# Side-chain changes in a nanobody modelled against plant SRP19

The target is the 19 kDa protein of the signal recognition particle (SRP19) from a land plant. The site is a surface of helices and an adjoining strand, with hydrophobic, acidic and histidine side chains.

Target sequence: MDGGGGGGDLRSSIKKWNVIYPVYINSKKTVAEGRRIASGKACPDPTCVEIADCCHHLKIPHAIELDKAYPRDFFQVGRVRVQLKKEDGSPVNPSIKTKKQLLIQIAELVPKHHGRTKKQEPASSSAAGTSKPGGKGGKKKK

Starting binder, a nanobody: QVQLQESGGGLVQAGGSLRLSCAASGSISDFNIVGWYRQAPGKQREFVAISNSFDTGYAGSVKGRFTISRDNAKNTVYLQMNSLEPEDTAVYYCNVWGDLRQYWGQGTQVTVSA

The two are predicted to dock like this:
Amino acid sequence: MDGGGGGGDLRSSIKKWNVIYPVYINSKKTVAEGRRIASGKACPDPTCVEIADCCHHLKIPHAIELDKAYPRDFFQVGRVRVQLKKEDGSPVNPSIKTKKQLLIQIAELVPKHHGRTKKQEPASSSAAGTSKPGGKGGKKKK
Amino acid sequence: QVQLQESGGGLVQAGGSLRLSCAASGSISDFNIVGWYRQAPGKQREFVAISNSFDTGYAGSVKGRFTISRDNAKNTVYLQMNSLEPEDTAVYYCNVWGDLRQYWGQGTQVTVSA
């Protein structure tokens, strides 16, 4: 369907989709501030770009709306509209039947983005910084 | 592994135009979300434009003057910048996301003289 309606038509069709704000899954926010899943299942400081990429990974149709800030937190830029159900009411992804299930899966995936794992790996690893100095026989890293 | 390389920056007079390109190399077969960000001296990196297959968004300061586009077959993202102003002077970075991976380019300098 090339030449189909303009962007306004696409926006009309997605108005019925569910909306996800980043605060819904932000572990640094309280429920009063807008978090909608348990803090232990949430993730720190998610962005709508990350949420959209998670939706892509989960094969959930989605649209990023950067002009729609969450009303209670002026710094929560953007939101993502997602299609959970097909026209006949069946789930688009059979493993994700509710908005809450989707939020939890997104929150699990955000920390697994390669940029986060690399950025969040302090040289912790004990491996990198562990020469056990003291010890007495200093430890060498290979 | 994907590397991003921006090109097309340079010095231009106010009112002029530039087209930035960001070519991806490596084995990634598609990317979902593409974007451009910029950082002026002494300021934090700021959003300029973003696009996926469904929607496109721009920072208010560039809306109507800048256009993001992409050629998925060539793994290349573009930013057409028209009516440039001195406050557009910055290093411009492209950014792409796909399948839980994020990549940044090295940046290209755009300098707009009065």

Both chains are numbered sequentially, without an antibody numbering scheme. All structures are predicted, and every effect comes from comparing modelled interfaces, not from measurement. Each design alters the binder and is compared with the parent, the best design up to that point.

At the start, binder Ile33 in CDR1 packs against target Val49, Ala52, Asp53 and Ile64. In CDR2, Phe54 lies against target Leu10, Ile14 and Ala63, and Asp55 forms a salt bridge with target Arg11. CDR3 contacts a region that includes target Asp53, His57 and His114.

Design 1. Asn32Leu with Leu100Ile sharply decreases predicted affinity. In the parent, Asn32 in CDR1 rests on target His56. Leu100 in CDR3 packs against target His57, Leu109 and His113 and hydrogen-bonds through backbone atoms to Asp53 and His114. Isoleucine branches nearer the backbone and may fit poorly here, but the variant cannot be placed reliably, and either change could be responsible.

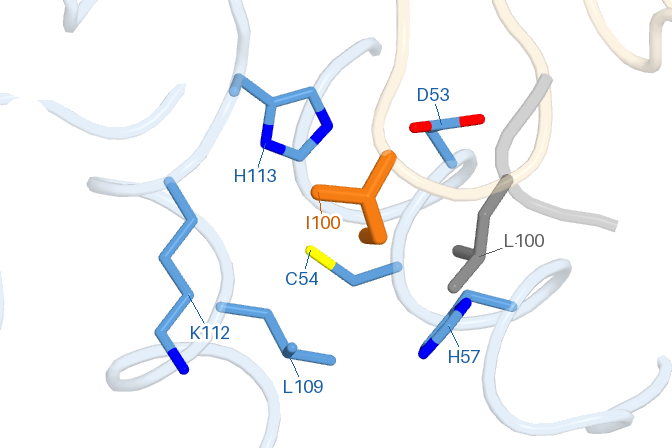
Leu100Ile near target Asp53, His57, Leu109 and His113, with the old side chain gray, the new one orange and target residues blue. Throughout, dashed lines are the polar contacts of just the one model drawn; the description keeps to bonds found in a majority of the models.

Design 2. With Phe54Ile and Leu100Gly, the nanobody is predicted to bind far more weakly. No dependable binding mode emerges. Isoleucine offers less surface than phenylalanine to target Leu10, Ile14 and Ala63, while glycine removes the side chain that meets target Leu109. Lost hydrophobic packing in either loop is a plausible cause.

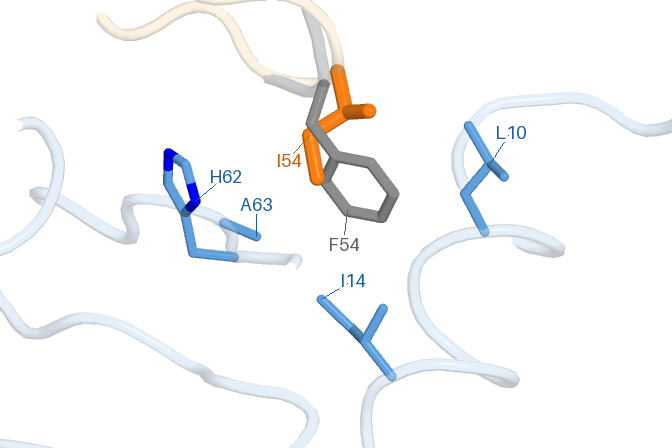
Phe54Ile, laid onto the parent's pose, near target Leu10, Ile14, His62 and Ala63.

Design 3. Ser29Asp leaves predicted affinity essentially unchanged. The binder shifts, but neither residue at this CDR1 position makes a persistent target contact, so the added charge appears to have no partner. The starting design remains the parent.

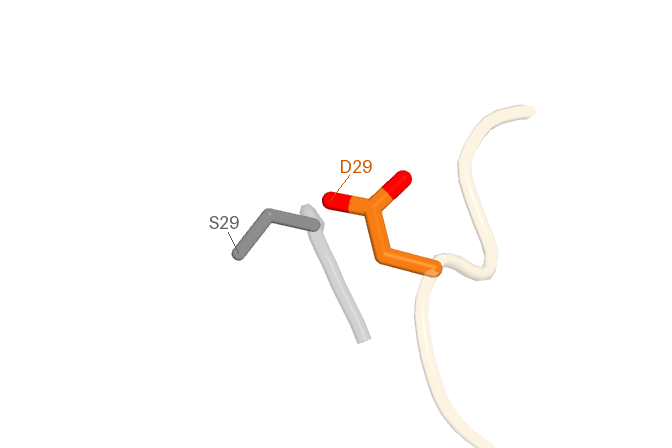
Ser29Asp, with no target residue close enough to be drawn.

Design 4. Asn32His with Gly98Leu is favored by the calculation. His32 keeps the contact with target His56 and adds packing and a hydrogen bond to target Asp53, whose carboxylate suits an imidazole donor. Leu98 in CDR3 only grazes target Asp53 and His56, and binder Ile33 leaves target Ala52 as the pose moves. The new bond may help, although the two effects cannot be separated. Both changes are carried forward.

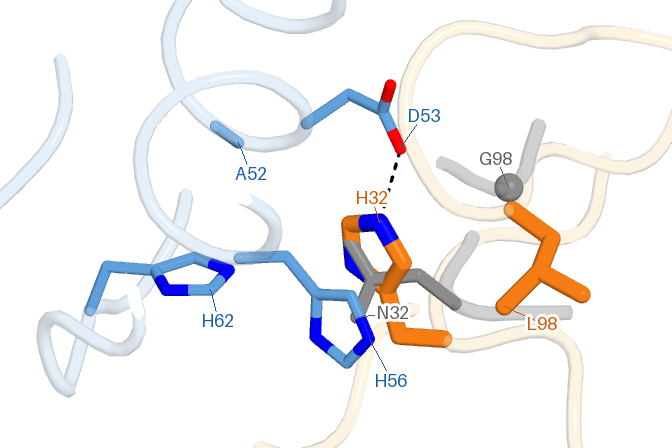
Asn32His and Gly98Leu near target Ala52, Asp53, His56 and His62.

Design 5. Predicted affinity decreases with Phe54Leu and Asp99Lys. In this parent, Phe54 spans target Leu10, Ile14, Trp17, His62 and Ala63, whereas leucine reaches only Trp17. Asp99 in CDR3 hydrogen-bonds to target His57 and, through the backbone, to Asp53, but lysine finds no lasting partner. Binder Leu100 also slips off target Cys54 and Leu109. The smaller hydrophobe, the reversed charge or both may account for the decrease.

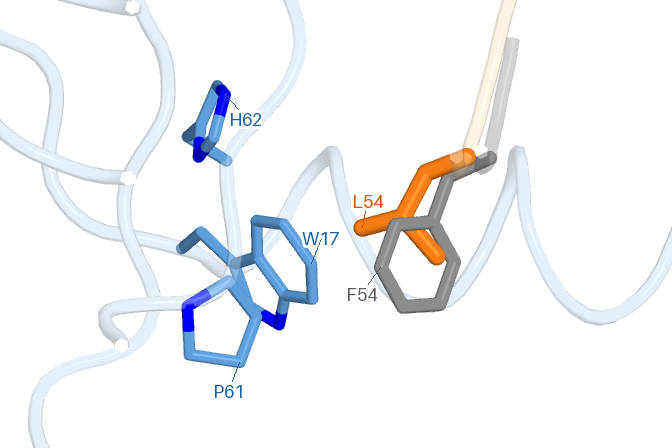
Phe54Leu, with the parent laid onto the new pose, near target Trp17, Pro61 and His62.

Design 6. Leu100Asn with Gln102Tyr is strongly disfavored by the calculation. The modelled complex is too uncertain for contacts to be assigned. In the parent, Gln102 in CDR3 merely brushes target Gly115, while Leu100 packs against target Cys54, His57 and Leu109. A polar amide in that partly hydrophobic recess is the likelier problem, though the tyrosine is not excluded.

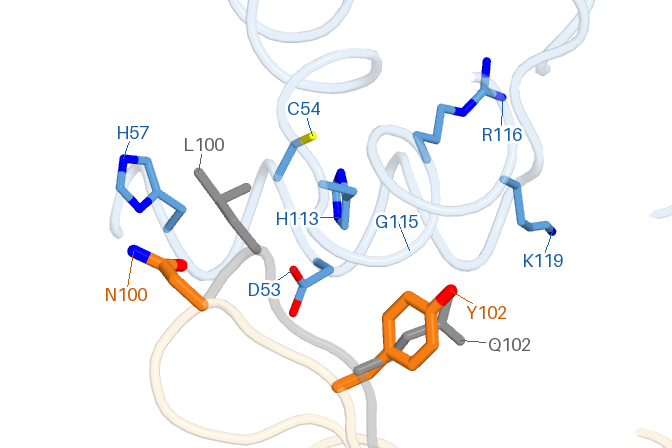
Leu100Asn and Gln102Tyr, laid onto the parent's pose, with target Asp53, Cys54, His57, His113, Gly115 and Arg116.

Design 7. Asp55Tyr has no appreciable effect on predicted affinity. Asp55 makes only marginal contact with target Ile64 in this parent, and the tyrosine ring packs against both Ile64 and Leu66. The contacts do not explain why this added packing brings no gain, and the change is not kept.

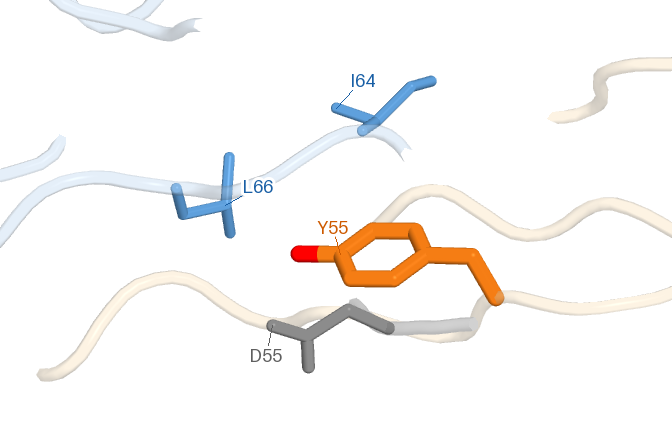
Asp55Tyr near target Ile64 and Leu66.

Design 8. Asp55Thr increases predicted affinity. With a shift in pose, threonine packs against target Ile64 and hydrogen-bonds to its backbone. A short, neutral side chain bearing a hydroxyl and a methyl group seems to suit this strand, which offers backbone polar groups beside hydrophobic side chains. This design becomes the parent.

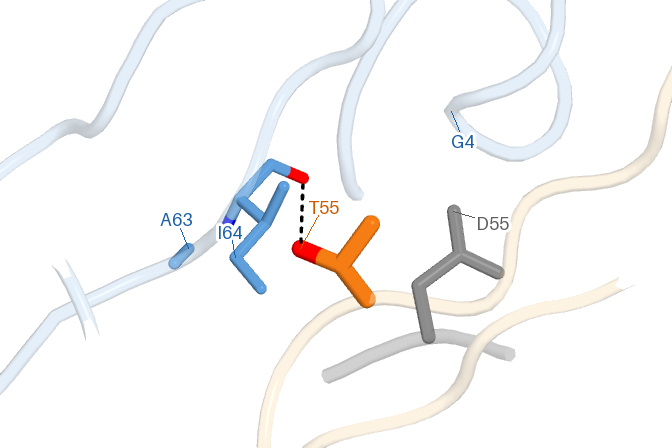
Asp55Thr near target Gly4, Ala63 and Ile64.

Design 9. The Leu100Phe variant is predicted to bind about as tightly as the parent. Phenylalanine retains the backbone bonds to target Asp53 and His114 and the packing on His57 and Leu109, while exchanging Cys54 for His113. Elsewhere, binder Phe54 and Thr55 gain contact with target Pro61 and Ala63, respectively, but binder Asp99 loses its hydrogen bonds. The recess evidently accepts a larger hydrophobe, with gains and losses perhaps cancelling. Leu100 stays.

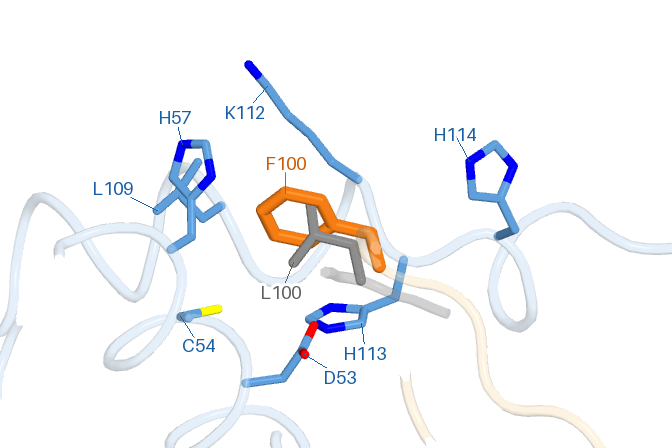
Leu100Phe near target Asp53, Cys54, His57, Leu109, His113 and His114.

Design 10. With Gly57Asn, the nanobody is predicted to bind more tightly. Glycine at this CDR2 position scarcely reaches target Leu66. Asparagine packs against it and hydrogen-bonds to the backbone of target Ile64 and Leu66, as an amide can both donate and accept. These bonds apparently outweigh what the shifted pose gives up: binder Phe54 on target Ile14, Thr55 packing on target Ile64, and the Asp99 backbone bond to target Asp53. Asn57 is carried forward.

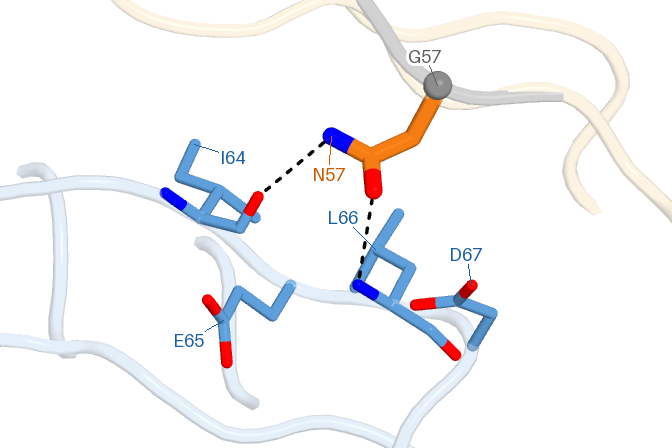
Gly57Asn, with the parent laid onto the new pose, near target Ile64, Glu65, Leu66 and Asp67.

Design 11. Asn52Tyr with the reversion Asn57Gly greatly decreases predicted affinity. Asn52 in CDR2 packs against target Ile64, and tyrosine extends this to target Ala52 and His62, hydrogen-bonding to the latter. However, Gly57 gives up the bonds to the strand, and binder His32 loses target Asp53 and His56. The reversion undoes the gain of design 10, and the ring may add to the cost by displacing the binder.

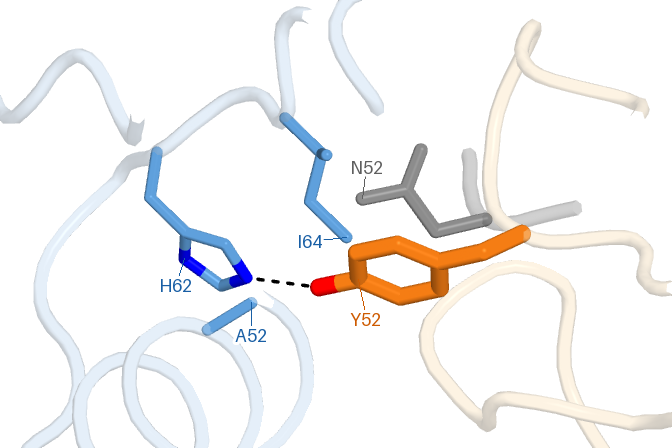
Asn52Tyr near target Ala52, His62 and Ile64.

Design 12. Predicted affinity holds roughly level with Thr55Ile. Isoleucine keeps the packing on target Ala63 and adds target Arg11, but loses the hydrogen bond to the Ile64 backbone. That bond therefore seems replaceable, at least with Asn57 present, and a side chain branched close to the backbone may matter as much as the hydroxyl. Thr55 is retained.

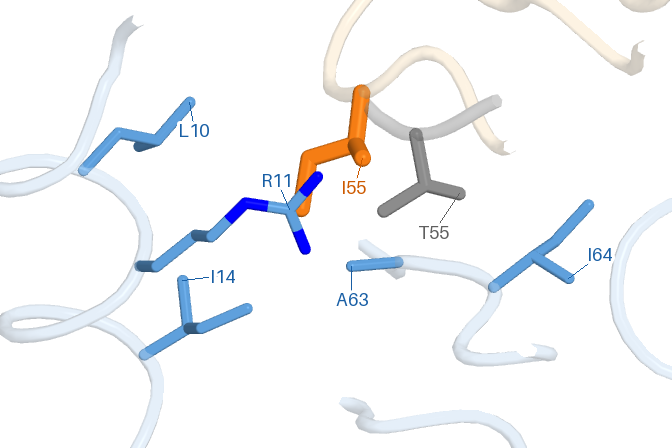
Thr55Ile near target Leu10, Arg11, Ile14, Ala63 and Ile64.

Design 13. The calculation heavily disfavors Asn52Phe with Leu100Val. It yields no trustworthy arrangement of the two chains. Valine is shorter than leucine and may fail to reach target His57, Leu109 and His113, while phenylalanine may crowd target Ile64. This pair does not show how much each contributes.

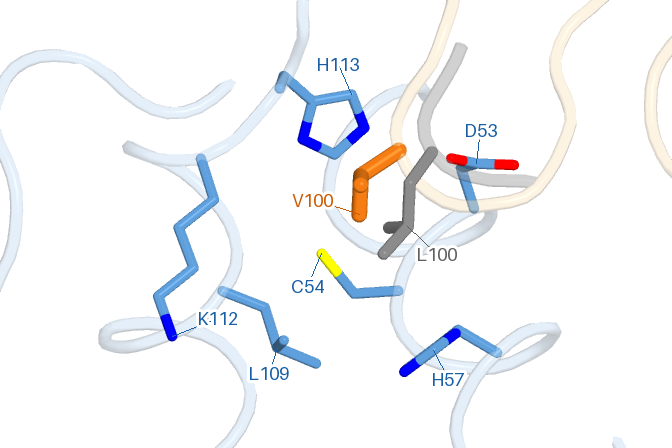
Leu100Val near target Asp53, Cys54, His57, Leu109 and His113.

Design 14. Asp99Glu makes little difference to predicted affinity. The longer acid preserves the hydrogen bond and packing with target His57 and also reaches His56, while binder Leu100 loses contact with His57. Either carboxylate appears to suit these histidines, and Asp99 stays.

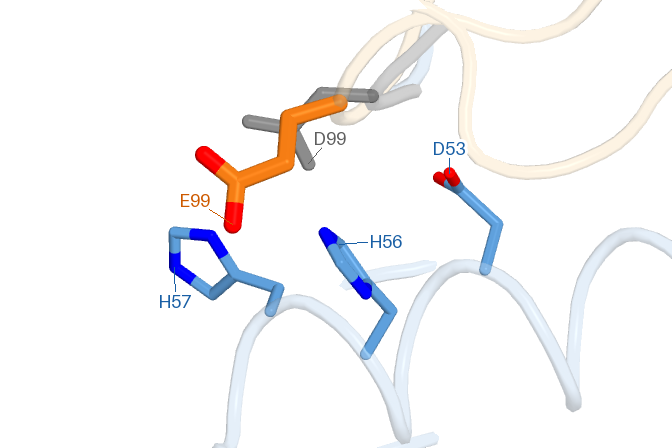
Asp99Glu near target Asp53, His56 and His57.

Design 15. A variant carrying Asn52Trp and Asn57Val is predicted to bind more weakly. Tryptophan packs against target Ala63 and Ile64 and hydrogen-bonds to the His62 backbone, and binder His32 also gains a bond to target His62. Valine lacks a polar group and only skims target Ile64 and Leu66, while binder Thr55 loses its bond to Ile64. The new contacts probably fail to offset the lost bonds along the strand.

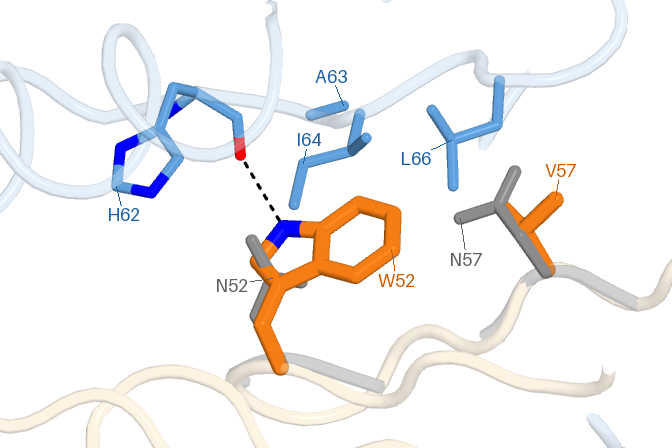
Asn57Val and Asn52Trp, with the parent laid onto the new pose, near target His62, Ala63, Ile64 and Leu66.

Design 16. The reversion His32Asn together with Trp97Arg increases predicted affinity. Trp97 in CDR3 lies against target Val49, Glu50, Asp53 and His113. Arginine keeps Val49 and forms a salt bridge with Asp53, while Asn32 leaves that aspartate, stays on target His56 and hydrogen-bonds to His62. Binder Ile50 gains target Ile64, and Leu100 trades its Asp53 bond and His57 contact for packing on target Asp53 and Cys54. A positive charge may serve this acidic patch better than an indole, although neither change is tested alone. Both are kept.

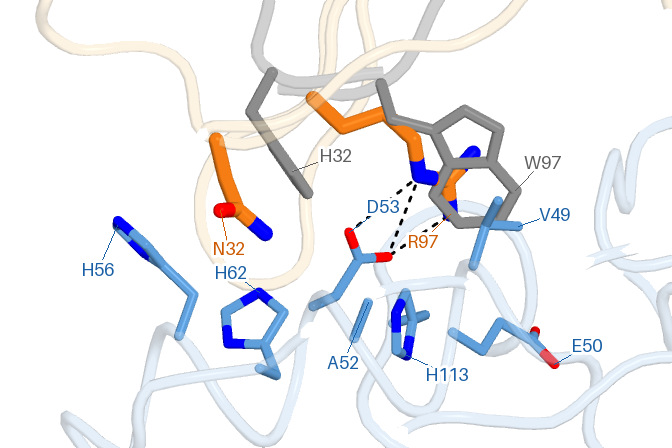
Trp97Arg and His32Asn near target Val49, Glu50, Asp53, His56 and His62.

Design 17. Asn52Phe on its own causes a large decrease in predicted affinity. In this parent, Asn52 hydrogen-bonds to the backbone of target His62. Phenylalanine packs against His62, Ala63 and Ile64 but cannot make that bond. Binder Leu100 regains its bond to target Asp53, yet Phe54 leaves target Trp17, Thr55 loses its bond to target Ile64, and the Arg97 salt bridge breaks. As in designs 11 and 15, a ring here seems to gain local packing while disturbing the wider interface.

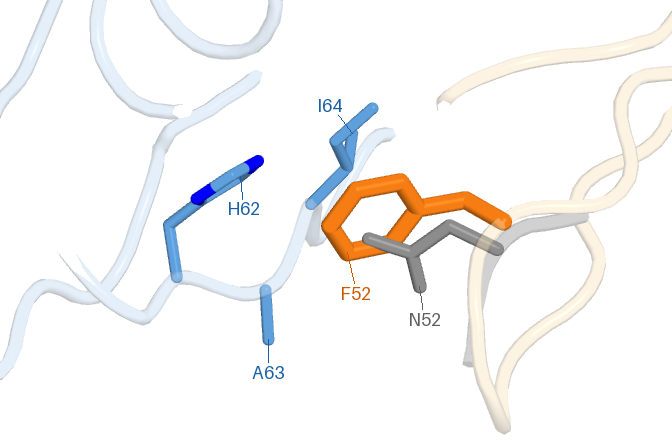
Asn52Phe near target His62, Ala63 and Ile64.

Design 18. Phe54Gly with Leu98Thr is disfavored by the calculation. Glycine abandons the patch formed by target Leu10, Ile14, Trp17, Pro61, His62 and Ala63, while threonine loses only a glancing contact with target His56. Binder Asn52 and Thr55 lose their bonds to the strand, and Asp99 comes off target His57, despite new packing by Asn52 and Arg97. The missing ring is the more probable cause, but its effect is not isolated.

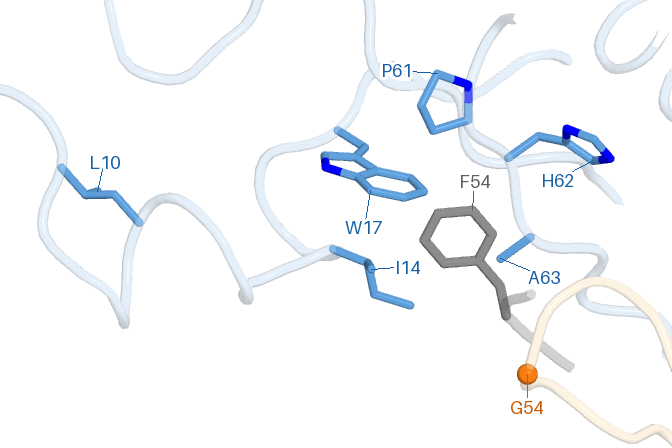
Phe54Gly near target Leu10, Ile14, Trp17, Pro61, His62 and Ala63.

Design 16 is the best overall. It differs from the start by Asp55Thr, Gly57Asn, Trp97Arg and Gly98Leu, has a confidently modelled interface, and is predicted to bind far more tightly.

Final sequence: QVQLQESGGGLVQAGGSLRLSCAASGSISDFNIVGWYRQAPGKQREFVAISNSFTTNYAGSVKGRFTISRDNAKNTVYLQMNSLEPEDTAVYYCNVRLDLRQYWGQGTQVTVSA

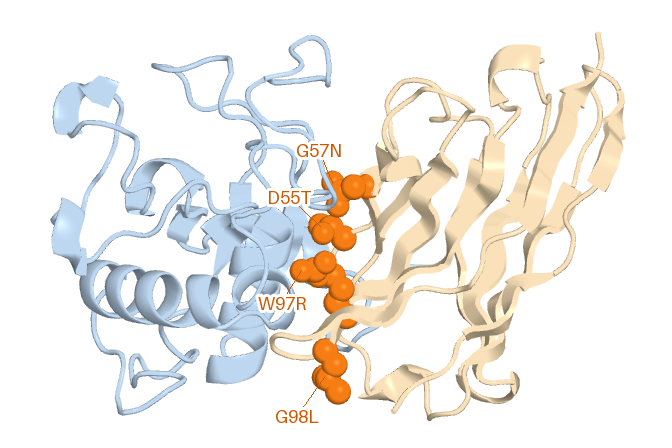
The final complex, with the target pale blue, the binder pale orange and side chains that differ from the start shown as orange spheres.

Against this target, the predictions favor small polar CDR2 side chains that bond to the backbone of the strand from His62 to Leu66. Asn52 and Asn57 each have support from a single change, and position 55 prefers threonine to aspartate but also accepts isoleucine. Near target Asp53, His56 and His57, the favored arrangement combines binder Arg97, Asn32 and an acid at position 99.

Hydrophobic groups flank these polar contacts. Binder Phe54 covers the patch around target Leu10, Ile14 and Trp17, and leucine or phenylalanine at position 100 occupies the recess near target His113, with its backbone bonded to His114. Binder Ile33, Phe47 and Ile50 cover target Val49, Ile64 and Leu66 between them, and Arg101 bonds to target His114, although these positions are not varied.

The calculation disfavors aromatic rings at binder position 52, most clearly phenylalanine. It also disfavors designs with a smaller side chain at 54, glycine or valine at 57, lysine at 99, or isoleucine, valine, glycine or asparagine at 100, although that evidence comes largely from paired changes. Added packing alone does not reliably raise predicted affinity, particularly when it costs hydrogen bonds to the target strand.